A nanobody against an ABM domain-containing protein

The target, an ABM domain-containing protein: MPIARYWVVKTGGNEVTEDMVNVWKENFLDYAMQNGCLRGALVADDERIIAVSMWPDMAALEAVVESDHYSVIGEAVGASWGAGGIDLSEDIEFVCNGDVLAMMVPGGM

The starting nanobody, numbered sequentially like the target: QVQLVESGGALVQPGGSLRLSCAASGFTINDYASRWYRQAPGKEREWVAGMSAISRDPSYEDSVKGRFTISRDDARNTVYLQMNSLKPEDTAVYYCNVRNFFEYWGQGTQVTVSS

Computed backbone of the complex, before any changes:
């Protein structure tokens, strides 16, 4: 069963910059897509940034988040977002990993 | 702010039991892989036991299988290592480690098994 991961971060009123988006995309999303991630998105409003990713199963997700490279990604993203006023060690509101119970694909329902 | 603090290390006789605790503060451990390492004098730090980040699947180094049990209490934000049938070769400083995007280490707790 596919897994959706939501990584929810408070902005604290700080602007989400193009650099922050690019660093997340070029470090995390590129790596994830090479390692079994099905799709991902980074979304934001005034209060939160949400990193969304979808995985074929829990094993694929765990292989990425437990990898040594994931910590390297954490350093890169943490530095970029920290320069923008978002401290990932303190500003993560929650992380959710859940079974995808319903989904529509293009050309379907 | 962010801390891991191990406790429960003691001097015990061979065949005894200890339970180590690793309490996290400043963050929640619910999305972290949890691990115990140990380091004996003059040796490199070695992995002892682990629990996967999300599925919570335990795994163990061969020499401790059947004797040690890793567990976790999310409500207390704490990782445990139950150590039974202790042997002198289990003597070491035991370190708690948690990892996902960030990695944190505790300061270590001394376990001494002496006849």
């Amino acid at each position: 069963m596919p897994i959706a991961r939501y990584w929810v971060v408070k902005t604290g009123g700080n602007e989400v910059t193009e650099d922050m988006v690019n660093v997340w995309k070029e470090n995390f999303l590129d790596y994830a897509m090479q390692n079994g991630c099905l799709r991902g998105a980074l979304v934001a409003d005034d209060e939160r940034i949400i990193a969304v990713s979808m995985w074929p199963d829990m094993a694929a997700l765990e292989a990425v988040v437990e990898s040594d490279h994931y910590s390297v990604i954490g350093e890169a993203v943490g530095a970029s977002w920290g320069a923008g006023g978002i401290d990932l060690s303190e500003d993560i509101e929650f992380v959710c990993n859940g079974d995808v119970l319903a989904m529509m694909v293009p050309g379907g329902m | 702010q962010v801390q891991l603090v191990e406790s429960g290390g003691a001097l015990v006789q061979p065949g005894g039991s200890l339970r180590l605790s690793c309490a996290a503060s400043g963050f929640t451990i619910n999305d972290y892989a949890s691990r115990w390492y140990r380091q004996a004098p003059g040796k490199e730090r070695e992995w002892v036991a682990g629990m996967s980040a999300i599925s919570r699947d335990p795994s163990y180094e061969d020499s401790v299988k059947g004797r040690f049990t890793i567990s976790r209490d999310d409500a207390r934000n704490t990782v445990y290592l139950q150590m039974n049938s202790l042997k002198p070769e289990d003597t070491a400083v035991y370190y708690c480690n948690v990892r996902n995007f960030f990695e944190y280490w505790g300061q270590g707790t001394q376990v001494t098994v002496s006849s």

All structures and binding outcomes described here were computed, and none was measured.

The first mutant changed the nanobody's Asp31 to Tyr and Tyr104 to His, and was predicted to bind far worse than the starting design. Asp31, in CDR1, had formed a salt bridge with target Arg5, rested against Val95 and hydrogen-bonded to Asn97, while Tyr104 had only grazed target Ser89. The mutant had no reliable placement on the target. Losing the charge pair was a plausible cause, though either mutation could have contributed.

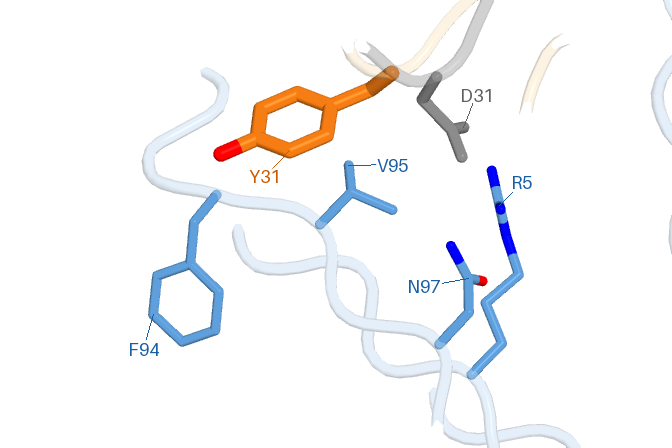
Asp31 to Tyr beside target Arg5, Val95 and Asn97, with the old side chain gray, the new one orange and target residues blue. The close-ups each come from a single predicted structure, whose polar contacts are dashed; the text follows the consensus of the predictions, so the two can differ.

Tyr104 to Arg, made alone in CDR3, was inferior by the score. No dependable complex emerged, and the tyrosine's faint contact with target Ser89 did not explain why.

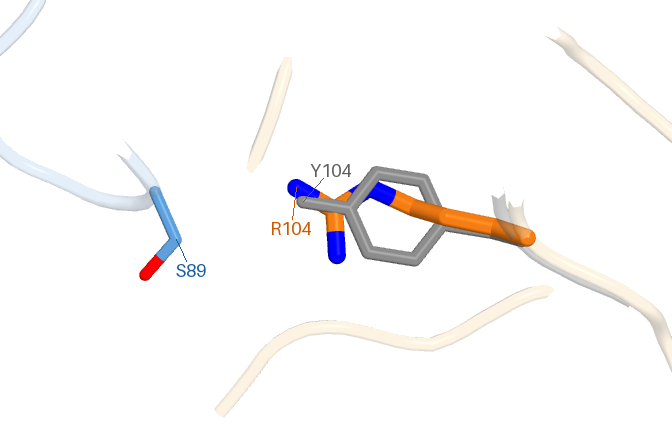
Tyr104 to Arg near target Ser89.

With Asp31 to Ser and Ser52 to Ala, predicted binding fell far below that of the starting design. Serine lacked the charge to pair with target Arg5, and alanine lacked the hydroxyl through which Ser52, in CDR2, had bonded to target Glu62. Either loss might have left the binding mode as uncertain as it proved to be.

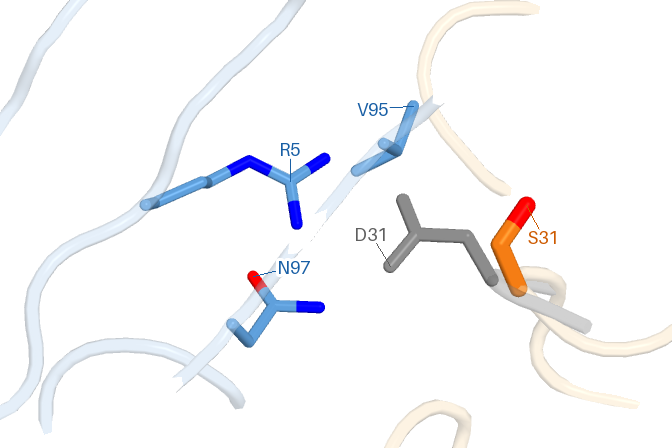
Asp31 to Ser beside target Arg5, Val95 and Asn97.

A mutant combining Asp31 to Ala with Asn100 to Phe was also far inferior by the score, and its position on the target was unresolved. It again removed the acid facing target Arg5. It also put a large ring at a CDR3 position whose backbone had hydrogen-bonded to target Ser71, where room may have been limited.

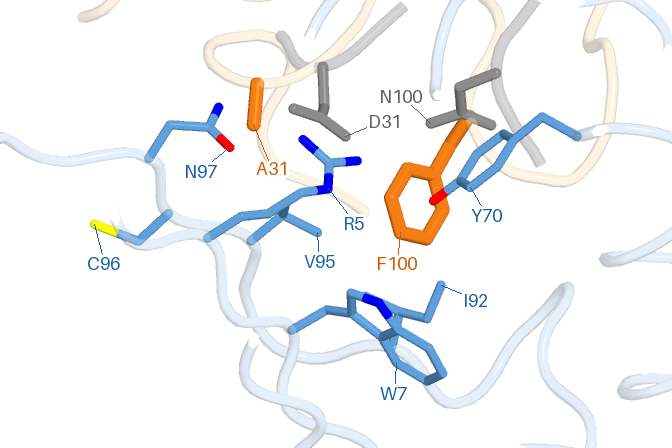
Asn100 to Phe and Asp31 to Ala, with target Arg5, Trp7, Tyr70 and Val95.

Arg99 to Glu together with Asn100 to Asp was predicted to bind much worse. Arg99, in CDR3, had made a salt bridge with target Asp68 and a hydrogen bond to the backbone of Glu66. No trustworthy pose was found, but two new acids would be expected to suit this negatively charged patch poorly.

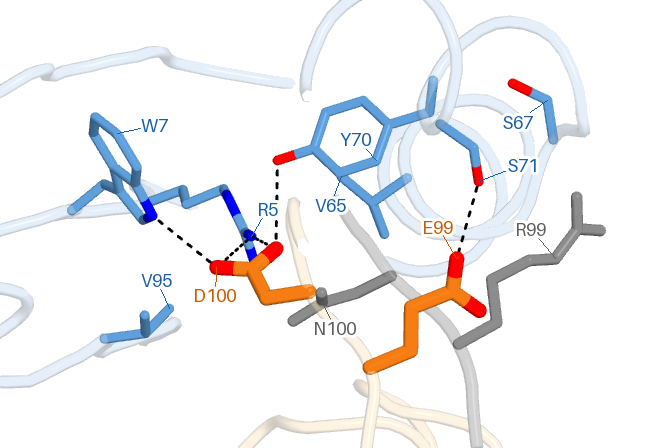
Asn100 to Asp and Arg99 to Glu, with target Ser67, Tyr70 and Ser71.

The pair Ala33 to Leu and Arg99 to Lys was superior by the score and became the current lead. Lysine kept the salt bridge with target Asp68 and the bond to the Glu66 backbone, and added hydrogen bonds to Ser71 and the backbone of Ser67. Leu33, in CDR1, lay against target Glu66 as alanine had, with more nonpolar surface to offer the glutamate's carbon chain. Both mutations were carried forward, and their shares of the gain could not be separated.

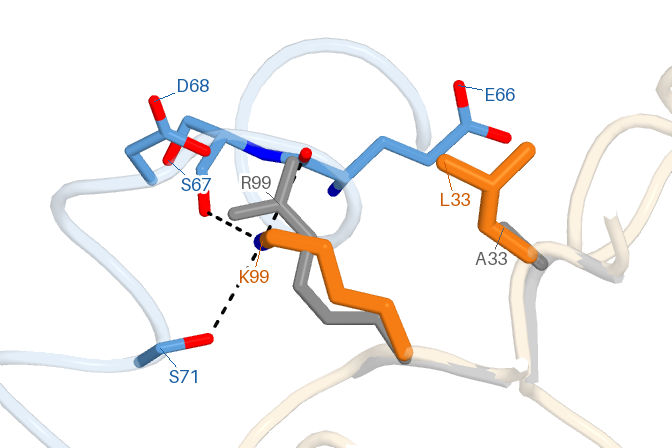
Arg99 to Lys and Ala33 to Leu, with target Glu66, Ser67, Asp68 and Ser71.

Against this lead, Asp31 to Glu with Ser52 to Glu was predicted to bind far worse. Glu31 preserved the aspartate's contacts with target Arg5, Val95 and Asn97. Glu52, however, put a negative charge close to target Glu62 and Glu66, which serine had only brushed in the lead. Repulsion there was the likelier explanation.

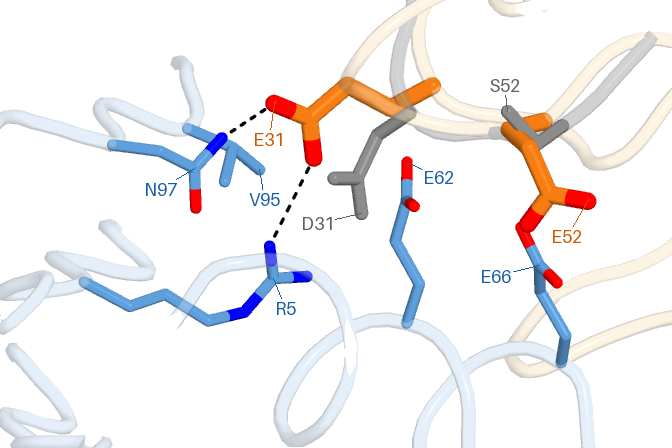
Asp31 to Glu and Ser52 to Glu, with target Arg5, Glu62, Glu66 and Val95.

Changing Ala53 to Leu and Phe102 to Val gave a mutant far inferior by the score, with no settled binding mode. Ala53, in CDR2, had sat against target Glu66 and bonded to it through its backbone, while Phe102, in CDR3, had covered target Leu88 and Ser89. Crowding at the first site or lost coverage at the second could have been responsible.

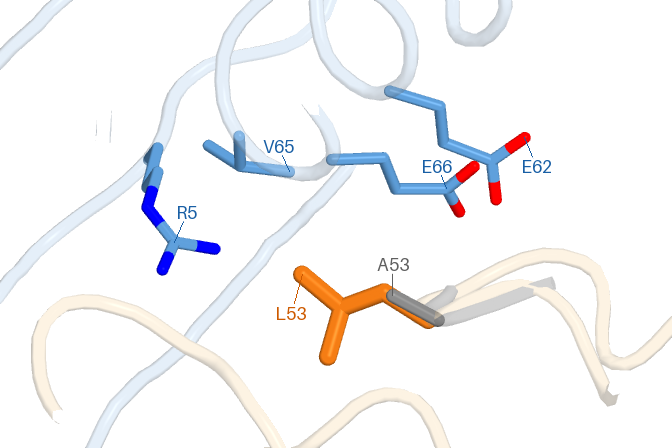
Ala53 to Leu beside target Glu62, Val65 and Glu66.

The single mutation Asn100 to Gly was predicted to bind better and joined the current lead. Glycine gave up the asparagine's contact with target Tyr70 but kept the backbone hydrogen bond to Ser71. Elsewhere, the nanobody's Phe102 reached target Gly74 and its Gln1 backbone bonded to target Glu90, while Asp31 lost its bond to target Asn97 and Lys99 lost those to target Ser67 and Ser71. Removing the side chain may have let CDR3 settle more comfortably against the helix.

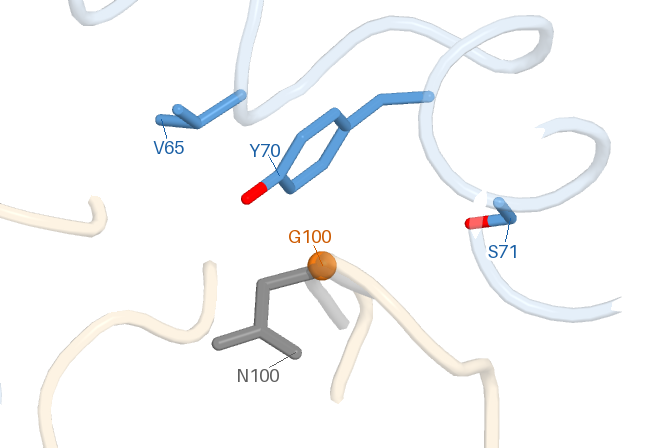
Asn100 to Gly beside target Val65, Tyr70 and Ser71.

Ile54 to Leu with Asp57 to Ser left predicted binding about the same, and neither was retained. Like isoleucine, Leu54 in CDR2 nestled against target Met58, Leu61 and Glu62 and kept a backbone bond to Glu62, but it touched Val65 instead of Asn97. Position 57 made no lasting contact in either form, and the nanobody's Gln1 lost its bond to target Glu90.

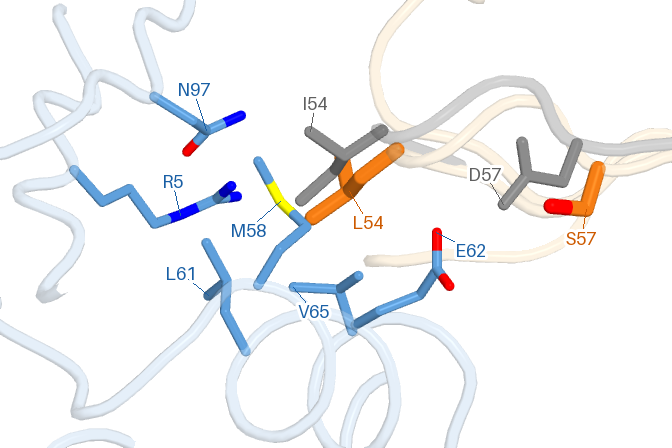
Ile54 to Leu and Asp57 to Ser, with target Met58, Leu61, Glu62 and Val65.

Paired instead with Thr28 to Ser, Ile54 to Leu was again roughly level by the score, so the current lead stood. Leucine made the same exchange of contacts, position 28 stayed clear of the target, and the nanobody's Val2 picked up target Ser89. The patch around target Met58 and Leu61 appeared to accept either branched hydrophobic side chain.

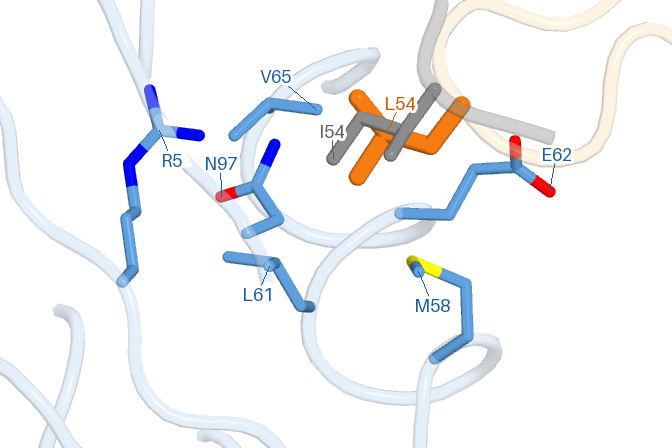
Ile54 to Leu among target Met58, Leu61, Glu62, Val65 and Asn97.

A mutant carrying Leu33 to Asp and Ser52 to Pro was predicted to bind far worse. Aspartate replaced a nonpolar contact with a like charge beside target Glu66, and proline could not reproduce the serine's hydrogen bond to target Glu62. Neighbouring Ala53 also lost its hold on Glu66. New contacts, from Val2 to target Ser89 and from Ile54 to target Val65, evidently did not compensate.

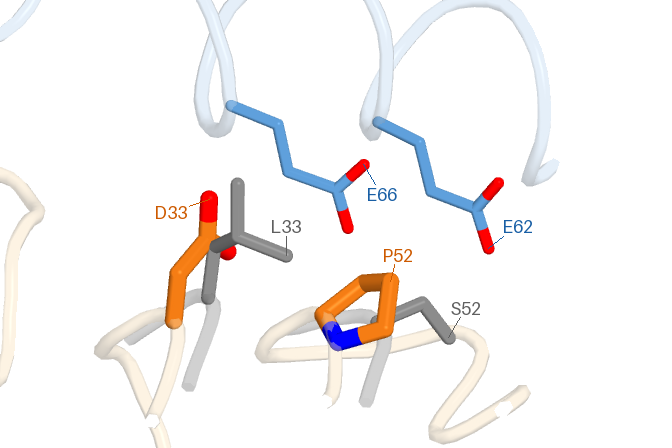
Leu33 to Asp and Ser52 to Pro, with target Glu62 and Glu66.

Asn30 to Asp and Ser34 to Leu, both in CDR1, were together superior by the score, and both entered the current lead. Neither original residue had touched the target consistently. Afterwards Asp30 just grazed target Val95 and Leu34 still made no steady contact, so the contacts did not account for the gain.

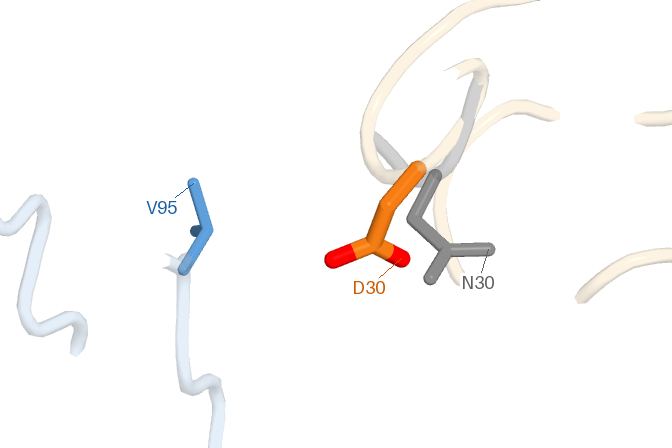
Asn30 to Asp near target Val95.

Gly100 to Ile, on its own, was far inferior by the score. Glycine had bonded to target Ser71 through its backbone, whereas the mutant could not be placed with confidence. Since glycine had also outperformed asparagine, this position seemed to have little room for a side chain, or to need glycine's backbone freedom.

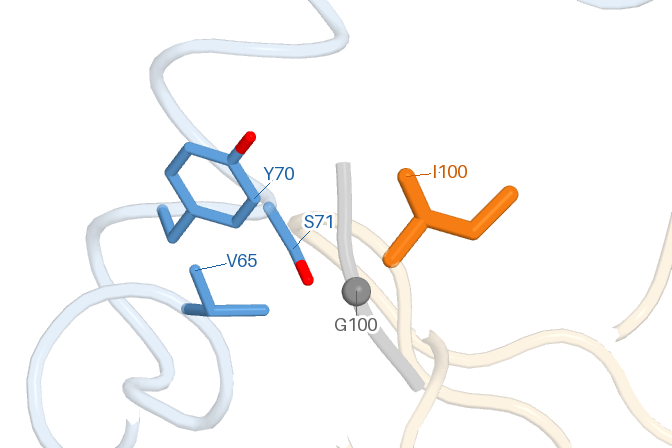
Gly100 to Ile, laid onto the earlier design's pose, with target Val65, Tyr70 and Ser71.

When Leu33 to Ser was combined with Glu103 to Arg, predicted binding was much worse. Ser33 hydrogen-bonded to target Glu66 where leucine had leaned on it, and Ala53 no longer packed against that residue. Arg103, in CDR3, rested on target Ser71, which glutamate had scarcely reached. The new contacts may have been worth less than the lost packing around Glu66, though the charge reversal could also have mattered.

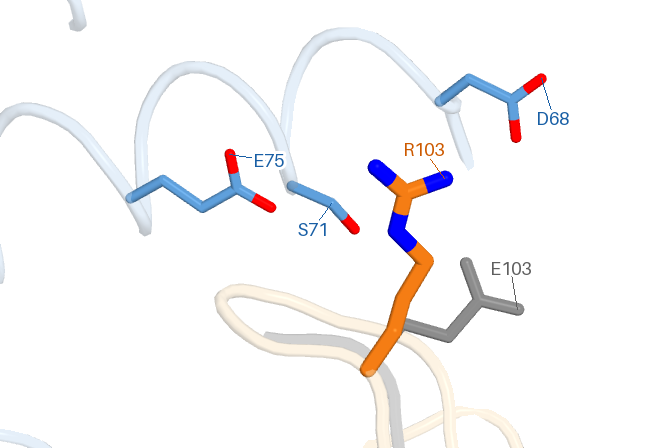
Glu103 to Arg near target Asp68, Ser71 and Glu75.

Leu33 to Tyr with Ala53 to Gly proved far inferior by the score. Tyrosine still lay against target Glu66. Glycine kept its backbone bond to Glu66 but lost the alanine's side-chain contact, and the adjacent Ile54 lost its backbone bond to target Glu62. A larger ring, a more flexible loop or both may have unsettled CDR2.

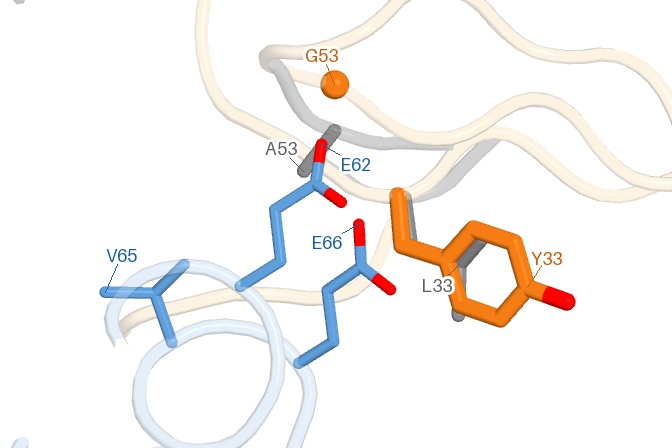
Ala53 to Gly and Leu33 to Tyr, with target Glu62, Val65 and Glu66.

The mutant with Ala53 to Lys and Phe101 to Tyr was predicted to bind far worse. Lys53 added packing and a hydrogen bond at target Val65 but formed no salt bridge. Phe101, in CDR3, had filled a largely hydrophobic pocket of target Trp7, Tyr70, Ile73, Gly74, Val77 and Leu88, and tyrosine kept all of these but Val77. The nanobody's Lys99 and Phe102 also lost packing against target Asp68 and Gly74, respectively. A hydroxyl may have been costly to bury in the pocket, although the lysine could equally have shifted the fit.

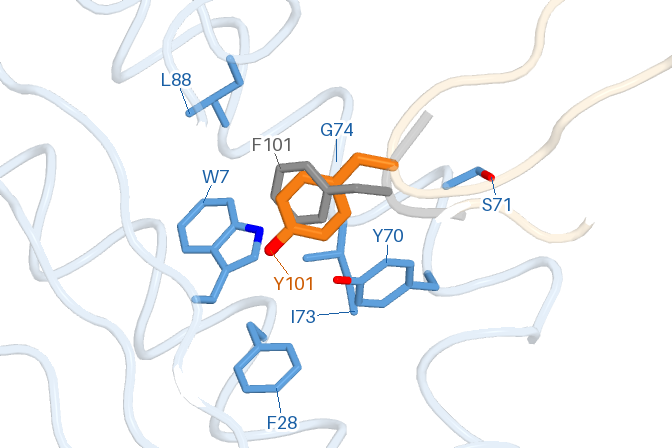
Phe101 to Tyr among target Trp7, Tyr70, Ile73, Gly74 and Leu88.

The best design overall carried Asn30 to Asp, Ala33 to Leu, Ser34 to Leu, Arg99 to Lys and Asn100 to Gly. It had a confidently modelled interface and was predicted to bind far better than the starting nanobody.

Its sequence was: QVQLVESGGALVQPGGSLRLSCAASGFTIDDYLLRWYRQAPGKEREWVAGMSAISRDPSYEDSVKGRFTISRDDARNTVYLQMNSLKPEDTAVYYCNVKGFFEYWGQGTQVTVSS

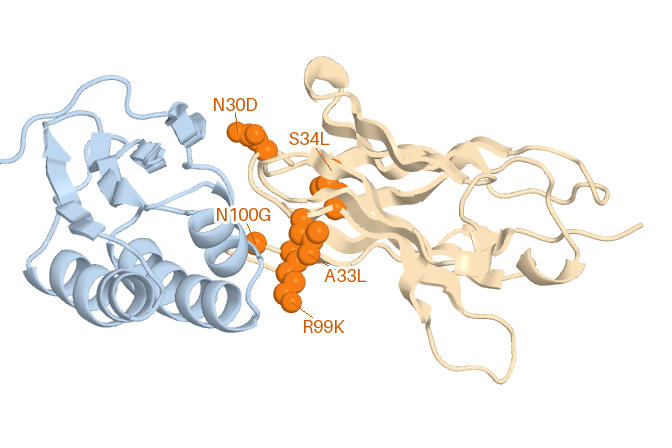
The final complex, with the target pale blue, the nanobody pale orange and the side chains that differ from the start as orange spheres.

For this target, the predictions favored a binder with two hydrophobic anchors: Phe101 in the pocket around target Trp7 and Tyr70, flanked by Phe102 over Leu88, and isoleucine or leucine at position 54 against target Met58 and Leu61. They favored an acid at binder position 31 for target Arg5 and a base at 99 for target Asp68. Along the target's helical face, the preferred binder residues were serines at 52 and 55 bonding to Glu62, Leu33 and Ala53 against Glu66, and Gly100 with its backbone bonded to Ser71. Asp30 and Leu34 were favored as a pair, for unclear reasons.

The predictions argued against placing acids near target Glu62, Glu66 or Asp68, removing the charge at binder position 31, adding bulk at 53 or 100, and replacing the aromatic residues at 101, 102 and 104. Only the warnings about bulk at 100 and arginine at 104 rested on single mutations, and the rest were inferred from pairs.